Shaping a minibinder against isocitrate lyase

The binder covers a mixed surface on isocitrate lyase from Alphaproteobacteria. Strands rich in methionine and leucine form a nonpolar patch, bordered by a helix and loops that carry charged and polar side chains.

Target sequence: MIGLPDGVRVYLAAGRTDLRRGIDGLAAQIQTVLCQDPFSGHLFVFRGRSSHTIKVLMYDTTGFLLMQKRLTEGKFIWPSPADGIVTISRAQMSLLVDGLDWRAAKTKPIAKPLFIV

The starting design, a helical minibinder of 72 residues: SPRKLTKARRKRVFKEMREFFKKNPKHRKFFEDNEDKFKEFIENIPEDVSPSEAAILMMIEFNALAREAAAQ

Folding the sequences together gives this model.
């Protein structure tokens, strides 16, 4: 199991997000609503109102990378709006991005970092 | 298994990520300048990683390399 690079966290923006906003709108939400640094290099994941689409935003020192995934079936399992911002492990992210139930997932004890290769 | 990162799925993910990075000229140039590193990266992702996760890991690796380059 590969690990995340040192210091990279995965944040979920709880509740629903208007994914029509694009990079500038999502970065503003990170800063003003989630009270996080959109330029930190952490992954910020947003789920749309339909629940079958997510966007992943990350700053890479030259700009923002914005990836979108839409499930053909099912919905992404997501924290309630009351949770605000939620940090997840790499094991949880692995299940989440495939539309699976990540809430019971645990970090594997012997994950090898990719940088060893 | 349908979630395993087979040889064919690695090639598909790599092609998809190449198109993803091409959308921005600066990202495109950085990806192309380091394409061998990204090919090696995807080949070394363990097989129990799904194609969707592999795509996200490539995005994270791109950022790690870009930040390293900017710090040099």
């Amino acid at each position: 199991m590969i690990g995340l690079p040192d210091g990279v966290r995965v944040y979920l923006a709880a509740g629903r997000t208007d994914l029509r906003r694009g990079i500038d709108g999502l970065a503003a939400q990170i800063q003003t609503v989630l009270c996080q640094d959109p330029f930190s290099g952490h992954l910020f994941v947003f789920r749309g109102r339909s629940s079958h689409t997510i966007k992943v935003l990350m700053y890479d020192t030259t700009g923002f990378l914005l990836m979108q995934k839409r499930l053909t079936e099912g919905k992404f399992i997501w924290p309630s709006p009351a949770d605000g911002i939620v940090t997840i492990s790499r094991a949880q992210m692995s299940l989440l991005v495939d539309g699976l139930d990540w809430r019971a997932a645990k970090t594997k004890p012997i994950a090898k970092p990719l940088f060893i290769v | 298994s349908p979630r395993k990162l087979t040889k064919a799925r690695r090639k598909r993910v790599f092609k998809e990520m190449r198109e993803f990075f091409k959308k921005n000229p600066k990202h495109r140039k950085f990806f192309e300048d380091n394409e061998d590193k990204f090919k090696e990266f995807i080949e070394n992702i363990p097989e129990d990683v799904s194609p969707s996760e592999a795509a996200i890991l490539m995005m994270i690796e791109f950022n790690a390399l870009a930040r390293e380059a900017a710090a040099q």

Every verdict on binding comes from a computed assessment of a computed structure, and nothing is measured. Each candidate adds binder mutations to the baseline, the best design so far, and is compared with it.

Q: How do H27V, S52L and N63A change binding?

A: They sharply erode predicted binding. Binder His27 hydrogen-bonds to target Asp60, Ser52 to target Lys69 and Asp98, and Asn63 to the backbone of target Tyr59. None of the nonpolar replacements can make these bonds, which may be why the candidate finds no reliable position on the target.

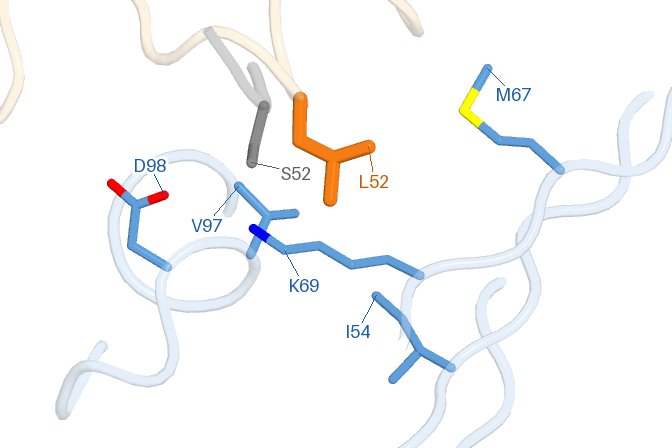
S52L, with the old side chain gray, the new one orange, and target residues including Lys69, Val97 and Asp98 blue. Here and below, any dashes link polar atoms that lie close in one sampled model; some don't hold up in repeat predictions, and the text doesn't count them.

Q: Is there any binding benefit from F41I and N63H?

A: None; the pair is a large predicted liability. Binder Phe41, in helix 2, has no lasting target contact, while Asn63, in helix 3, fits against target Met58 and Asp60. The new complex is uncertain. A histidine ring may fit that site poorly, and isoleucine could disturb the binder's own packing.

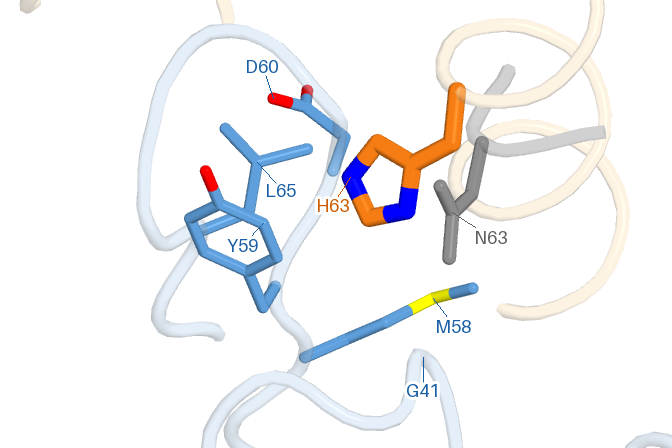
N63H beside target Met58, Tyr59 and Asp60.

Q: R3S with V49Y: keep or toss?

A: Toss; modelled binding worsens greatly. Binder Arg3 reaches from a loop to form a salt bridge with target Asp98 and lie against target Leu100, whereas Val49 only grazes target Arg90. No dependable arrangement emerges, but a short, neutral serine cannot preserve the salt bridge.

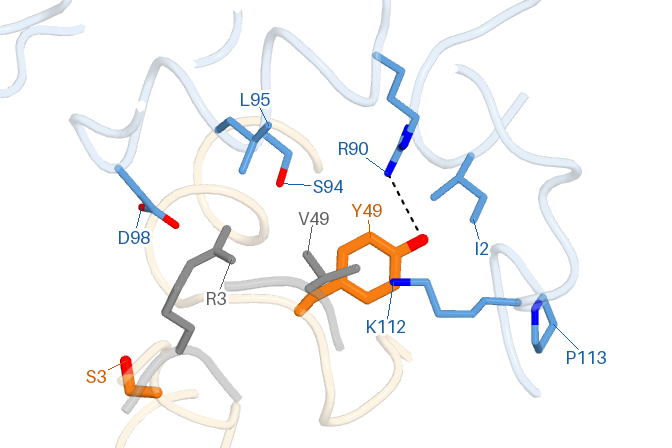
R3S and V49Y with target Arg90, Ser94 and Asp98.

Q: What happens to affinity when D48H, V49M and E53D are introduced?

A: Predicted affinity falls steeply. Binder loop residues Asp48 and Val49 contribute little direct contact, but Glu53 in helix 3 pairs with target Arg90 and hydrogen-bonds to target Ser94. Aspartate keeps the charge with less reach, a possible cause that this uncertain model cannot confirm.

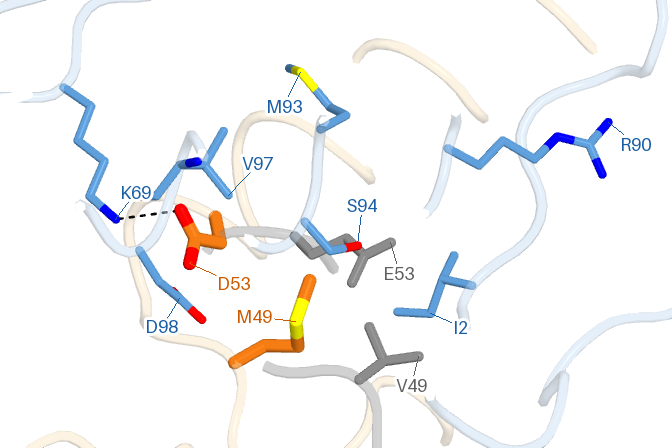
E53D and V49M near target Arg90, Met93 and Ser94.

Q: Are K4R, I45L and S52T deleterious to binding?

A: No; they are predicted to be advantageous, and all three enter the baseline. Binder Thr52 retains serine's hydrogen bonds to target Lys69 and Asp98 and its contact with target Val97, and now also rests against that lysine. The extra methyl group plausibly adds packing without sacrificing the hydroxyl. Binder Leu45 touches target Ile2 as isoleucine does, position 4 still has no steady partner, and Arg3 gains a hydrogen bond to the backbone of target Ser94. The gain belongs to the set, since no mutation is tested alone.

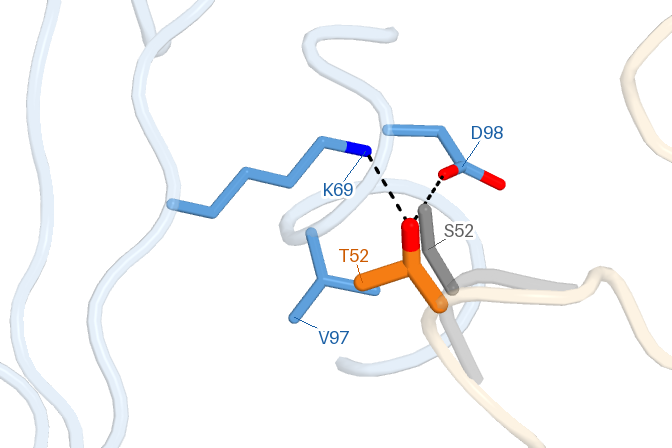
S52T among target Lys69, Val97 and Asp98.

Q: Briefly, what do F21Y and N63H do to binding?

A: They weaken it in the prediction. Binder Tyr21 preserves phenylalanine's contact with target Leu65. His63 still meets target Asp60 but gives up target Met58 and the backbone bond to target Tyr59. Nearby, binder Arg67 loses its hold on target Phe39, Tyr59 and Thr61, suggesting that the ring unsettles this end of helix 3.

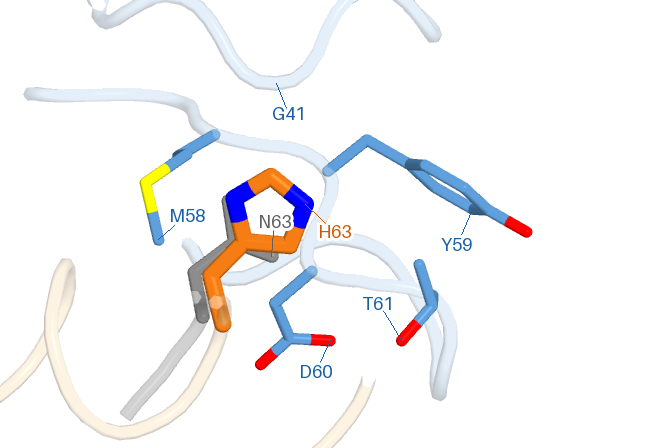
N63H with target Met58, Tyr59, Asp60 and Thr61.

Q: Does binding gain anything from F21I, T52K and A55V?

A: No, it is expected to suffer badly. In the baseline, Phe21 touches target Leu65, Ala55 touches target Met67, and Thr52 bonds to target Lys69 and Asp98. The candidate cannot be placed reliably. Lysine at 52 removes the hydroxyl and may bring a long, positive side chain too near the target's own lysine.

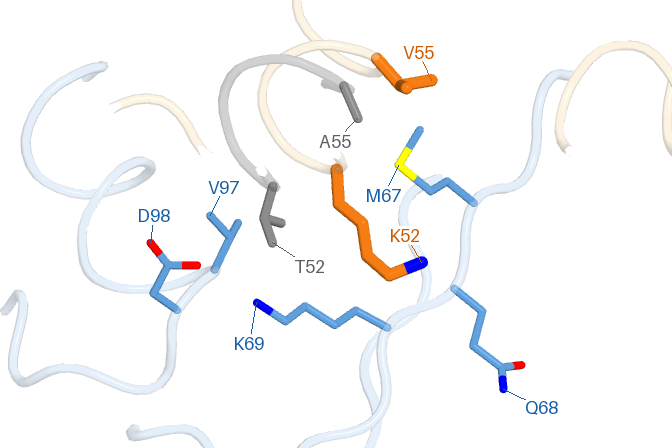
T52K and A55V, overlaid on the earlier design's pose, near target Met67, Lys69 and Asp98.

Q: Should H27F, A55K and N63D be kept or tossed?

A: Tossed; computed binding is far worse, with no trustworthy complex. Phenylalanine cannot replace binder His27's hydrogen bonds to target Asp60 and Thr62. Lys55 would bring charge to where alanine meets target Met67, and Asp63 would put an acid beside target Asp60. Any of these could contribute.

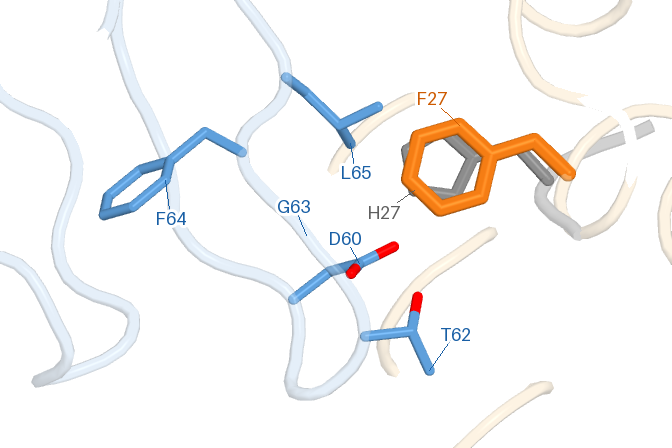
H27F beside target Asp60, Thr62 and Leu65.

Q: How does affinity respond to R3H, P46V and N63E?

A: It drops sharply in the model, and the binder's position becomes unclear. Histidine is unlikely to reproduce Arg3's bonds to target Ser94 and Asp98. Valine replaces a loop-stiffening proline that touches target Ile2, and glutamate at 63 may be repelled by target Asp60, which the neutral asparagine lies against.

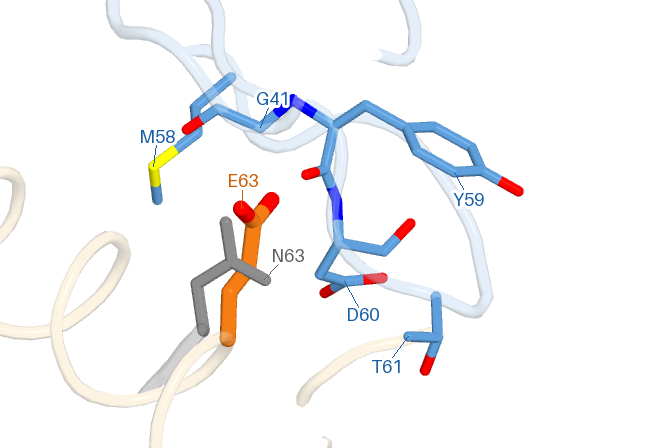
N63E, overlaid on the earlier design's pose, near target Met58, Tyr59 and Asp60.

Q: Do E53Q, L57F and F62W harm binding?

A: Yes, severely, according to the prediction. Glutamine removes the charge behind binder Glu53's salt bridge to target Arg90. Leu57 leans on that same arginine and Phe62 on target Leu65, so larger side chains may crowd both spots. The model is too uncertain to show new contacts.

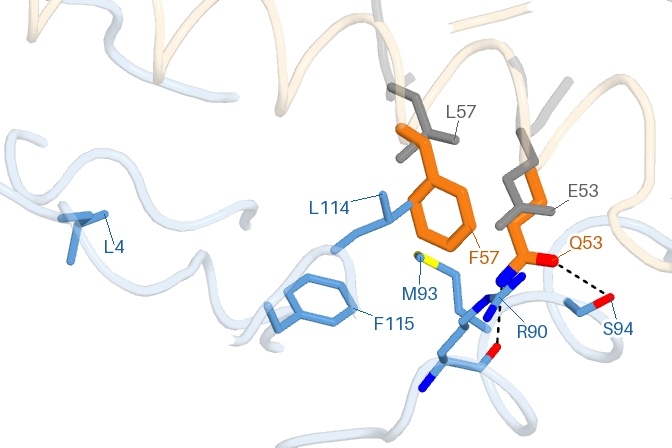
E53Q and L57F near target Arg90, Met93 and Ser94.

Q: In short, how do P46M and M59Y alter binding?

A: They greatly reduce predicted binding, leaving no convincing placement. Binder Pro46 touches target Ile2, while Met59 nestles among target Val56, Met58, Leu65 and Met67. Flexible methionine probably suits this nonpolar patch better than a rigid ring with a hydroxyl, though the loop mutation may share the blame.

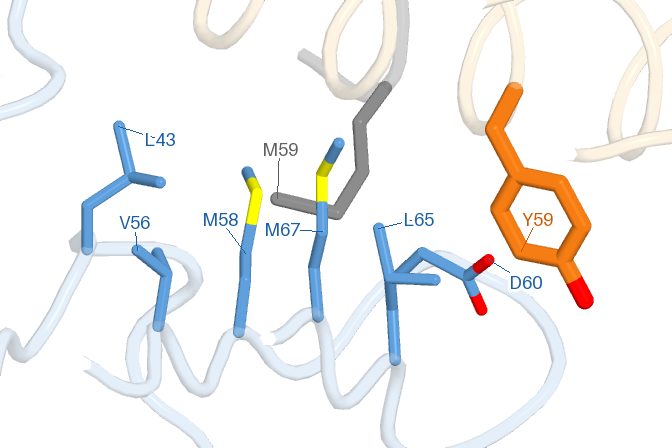
M59Y among target Val56, Met58, Leu65 and Met67.

Q: Is any benefit to be had from M17W, F20L and K26L?

A: None; they are a major liability in the model. From helix 1, binder Met17 contacts target Met67 and Phe20 lies across target Leu65, Leu66 and Met67. Lys26, in helix 2, touches target Thr62. None of the replacements holds a steady contact, and binder Met59 also loses target Met67, although Ile56 picks it up. Shape seems to matter here as well as nonpolar character.

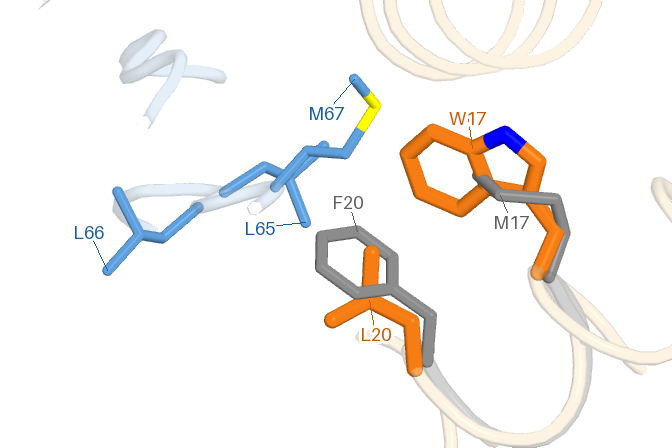
F20L and M17W with target Leu65, Leu66 and Met67.

Q: A55Q, F62H and N63K: keep or toss, as far as binding goes?

A: Keep; predicted binding improves greatly, and this becomes the baseline. Binder Lys63 stays against target Met58 and Asp60, trades asparagine's backbone bond at target Tyr59 for one at Gly41, and forms a salt bridge with target Asp6. His62 exchanges phenylalanine's contact with target Leu65 for a hydrogen bond to target Asp60, while Gln55 touches target Met67 as alanine does.

Binder Arg67 also pairs with target Asp6, and Leu57 reaches target Pro5, though some contacts go, including binder His27's bond to target Asp60. A long, positive side chain appears well matched to these acidic loops, but lysine's share of the gain is not isolated.

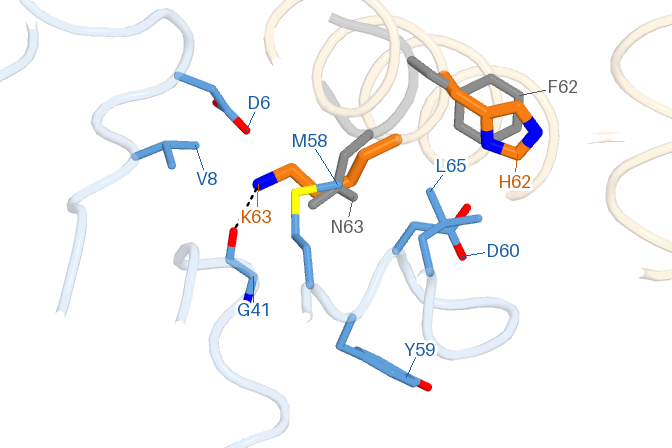
N63K and F62H with target Asp6, Gly41, Met58 and Asp60.

Q: What becomes of affinity with H62E and A64R?

A: Predicted affinity rises, and both join the baseline. Binder Glu62 loses histidine's hydrogen bond and sits against target Asp60, like charge beside like charge. Position 64 has no steady target contact before or after. Binder His27 regains its bond to target Asp60 and Glu53 now touches target Met93, but the mutated residues' own contacts do not explain the gain.

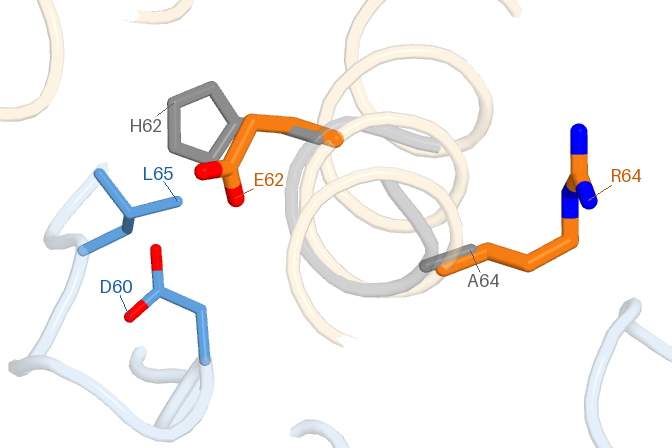
H62E and A64R with target Asp60 and Leu65.

Q: Is the combination of F20T, E62H and K63N deleterious?

A: Yes, strongly so in the prediction. Binder Thr20 only brushes the target strand that phenylalanine covers, and Met17 loses target Met67. Asn63 remains against target Met58 and Asp60 but lacks lysine's links to target Asp6 and Gly41. His62 recovers its hydrogen bond to target Asp60, apparently too little to compensate.

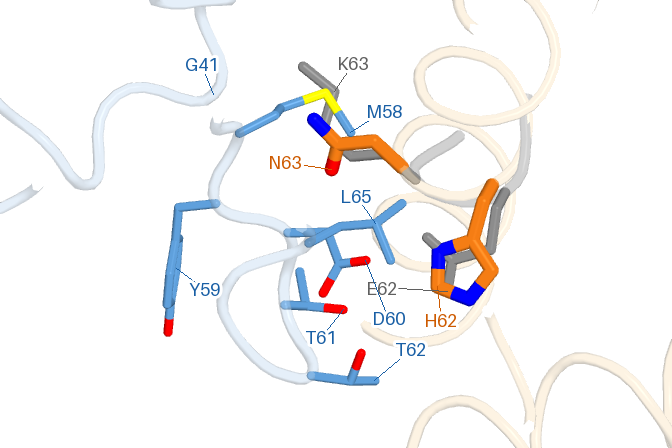
K63N and E62H near target Gly41, Met58 and Asp60.

Q: Put simply, how do I60M, A66S and R67K affect binding?

A: They erode computed binding. Binder Met60 keeps isoleucine's contacts with target Leu4 and Pro5 but swaps target Val8 for Leu43. Ser66 bonds to target Thr61, whereas alanine merely skims target Asp60. Lys67 also lies against target Thr61, without arginine's salt bridge to target Asp6, a loss that may outweigh the new contacts.

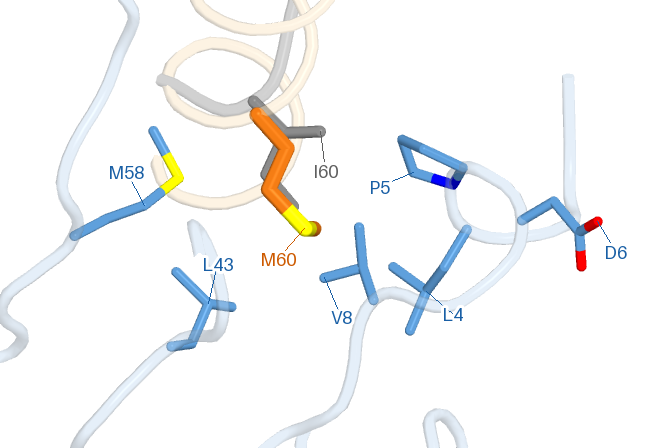
I60M among target Leu4, Pro5, Val8 and Leu43.

Q: Do R3S, V49Q and K63Y offer any binding benefit?

A: No, they carry a heavy predicted cost, and no reliable complex results. Binder Val49 hardly meets the target, but Arg3 and Lys63 form salt bridges with target Asp98 and Asp6, respectively. Neutral replacements probably loosen both regions at once.

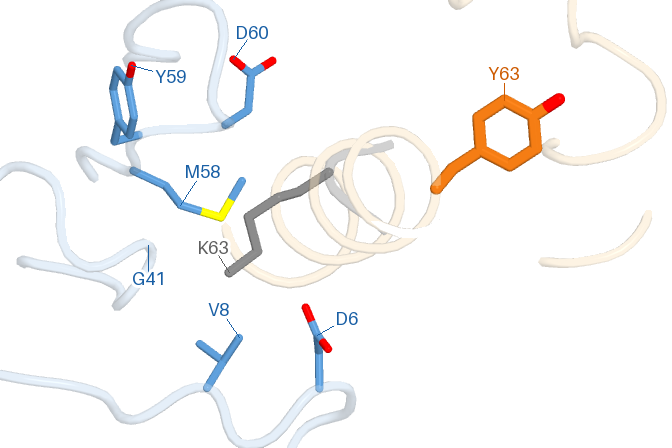
K63Y, overlaid on the earlier design's pose, near target Asp6, Gly41 and Asp60.

Q: Keep or toss F20T, T52A and K63N?

A: Toss; modelled binding is much poorer, and the binder shifts on the target. Binder Thr20 retains only a glancing touch on target Leu66. Ala52 still contacts target Lys69 and Val97 but cannot make threonine's hydrogen bonds. Asn63 keeps the backbone bond to target Gly41, yet loses the salt bridge to target Asp6.

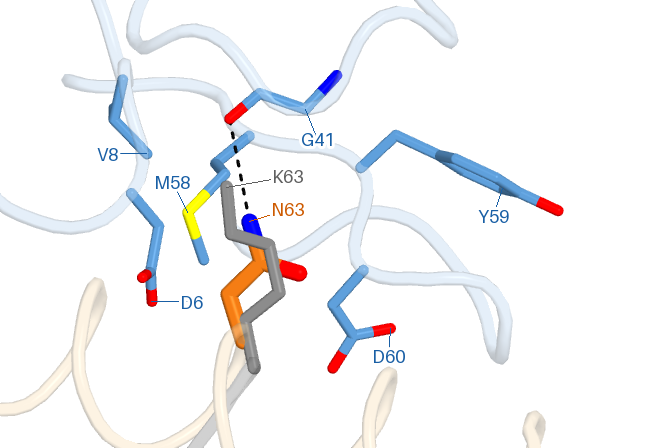
K63N with target Asp6, Gly41, Met58 and Asp60.

Q: What happens to affinity when the binder takes on F20D, E53D and M59L?

A: Expected affinity falls a long way, and the placement is uncertain. Binder Asp20 would put charge where phenylalanine covers a nonpolar strand, and Asp53 may fall short of target Arg90. Branched Leu59 may not follow methionine's fit against target Met58, Leu65 and Met67.

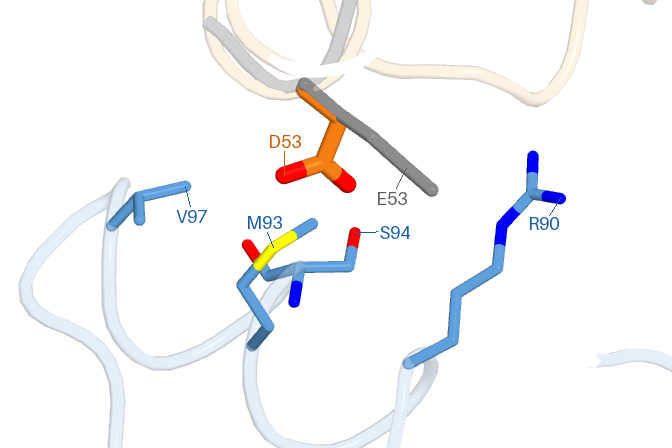
E53D, overlaid on the earlier design's pose, near target Arg90, Met93 and Ser94.

The best design overall is the baseline reached with H62E and A64R. It differs from the start by K4R, I45L, S52T, A55Q, F62E, N63K and A64R, and is predicted to bind far better, with a confidently modelled interface.

Final sequence: SPRRLTKARRKRVFKEMREFFKKNPKHRKFFEDNEDKFKEFIENLPEDVSPTEAQILMMIEEKRLAREAAAQ

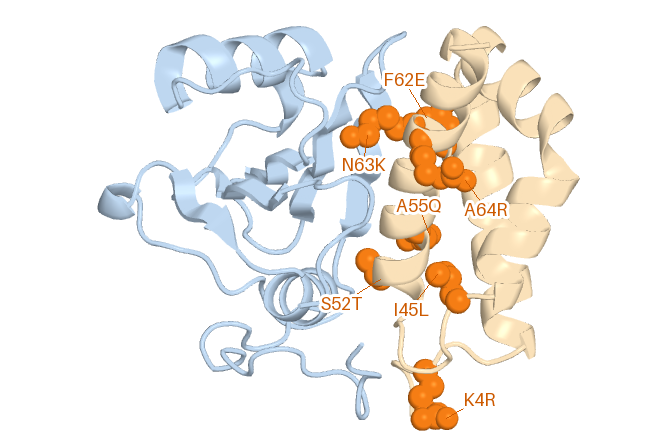
The final complex, with the target pale blue, the binder pale orange and side chains that differ from the start as orange spheres.

Because mutations come in groups, the preferences at single positions are inferences. The predictions favor a well-fitted nonpolar core: binder Met17, Phe20, Phe21 and Met59 over the target strand around Leu65 and Met67, Ile56 against target Met93 and Val97, and Leu57 and Ile60 by target Pro5.

Around that core, they favor polar side chains with suitable reach. These are binder Arg3 for target Asp98, a small hydroxyl-bearing residue at 52 for target Lys69 and Asp98, Glu53 for target Arg90, His27 for target Asp60, and Lys63 and Arg67 for target Asp6. They argue against shrinking binder Phe20, replacing Met59 with tyrosine or leucine, removing Arg3 or the hydroxyl at 52, shortening or neutralizing Glu53, and placing an acid or an aromatic ring at 63.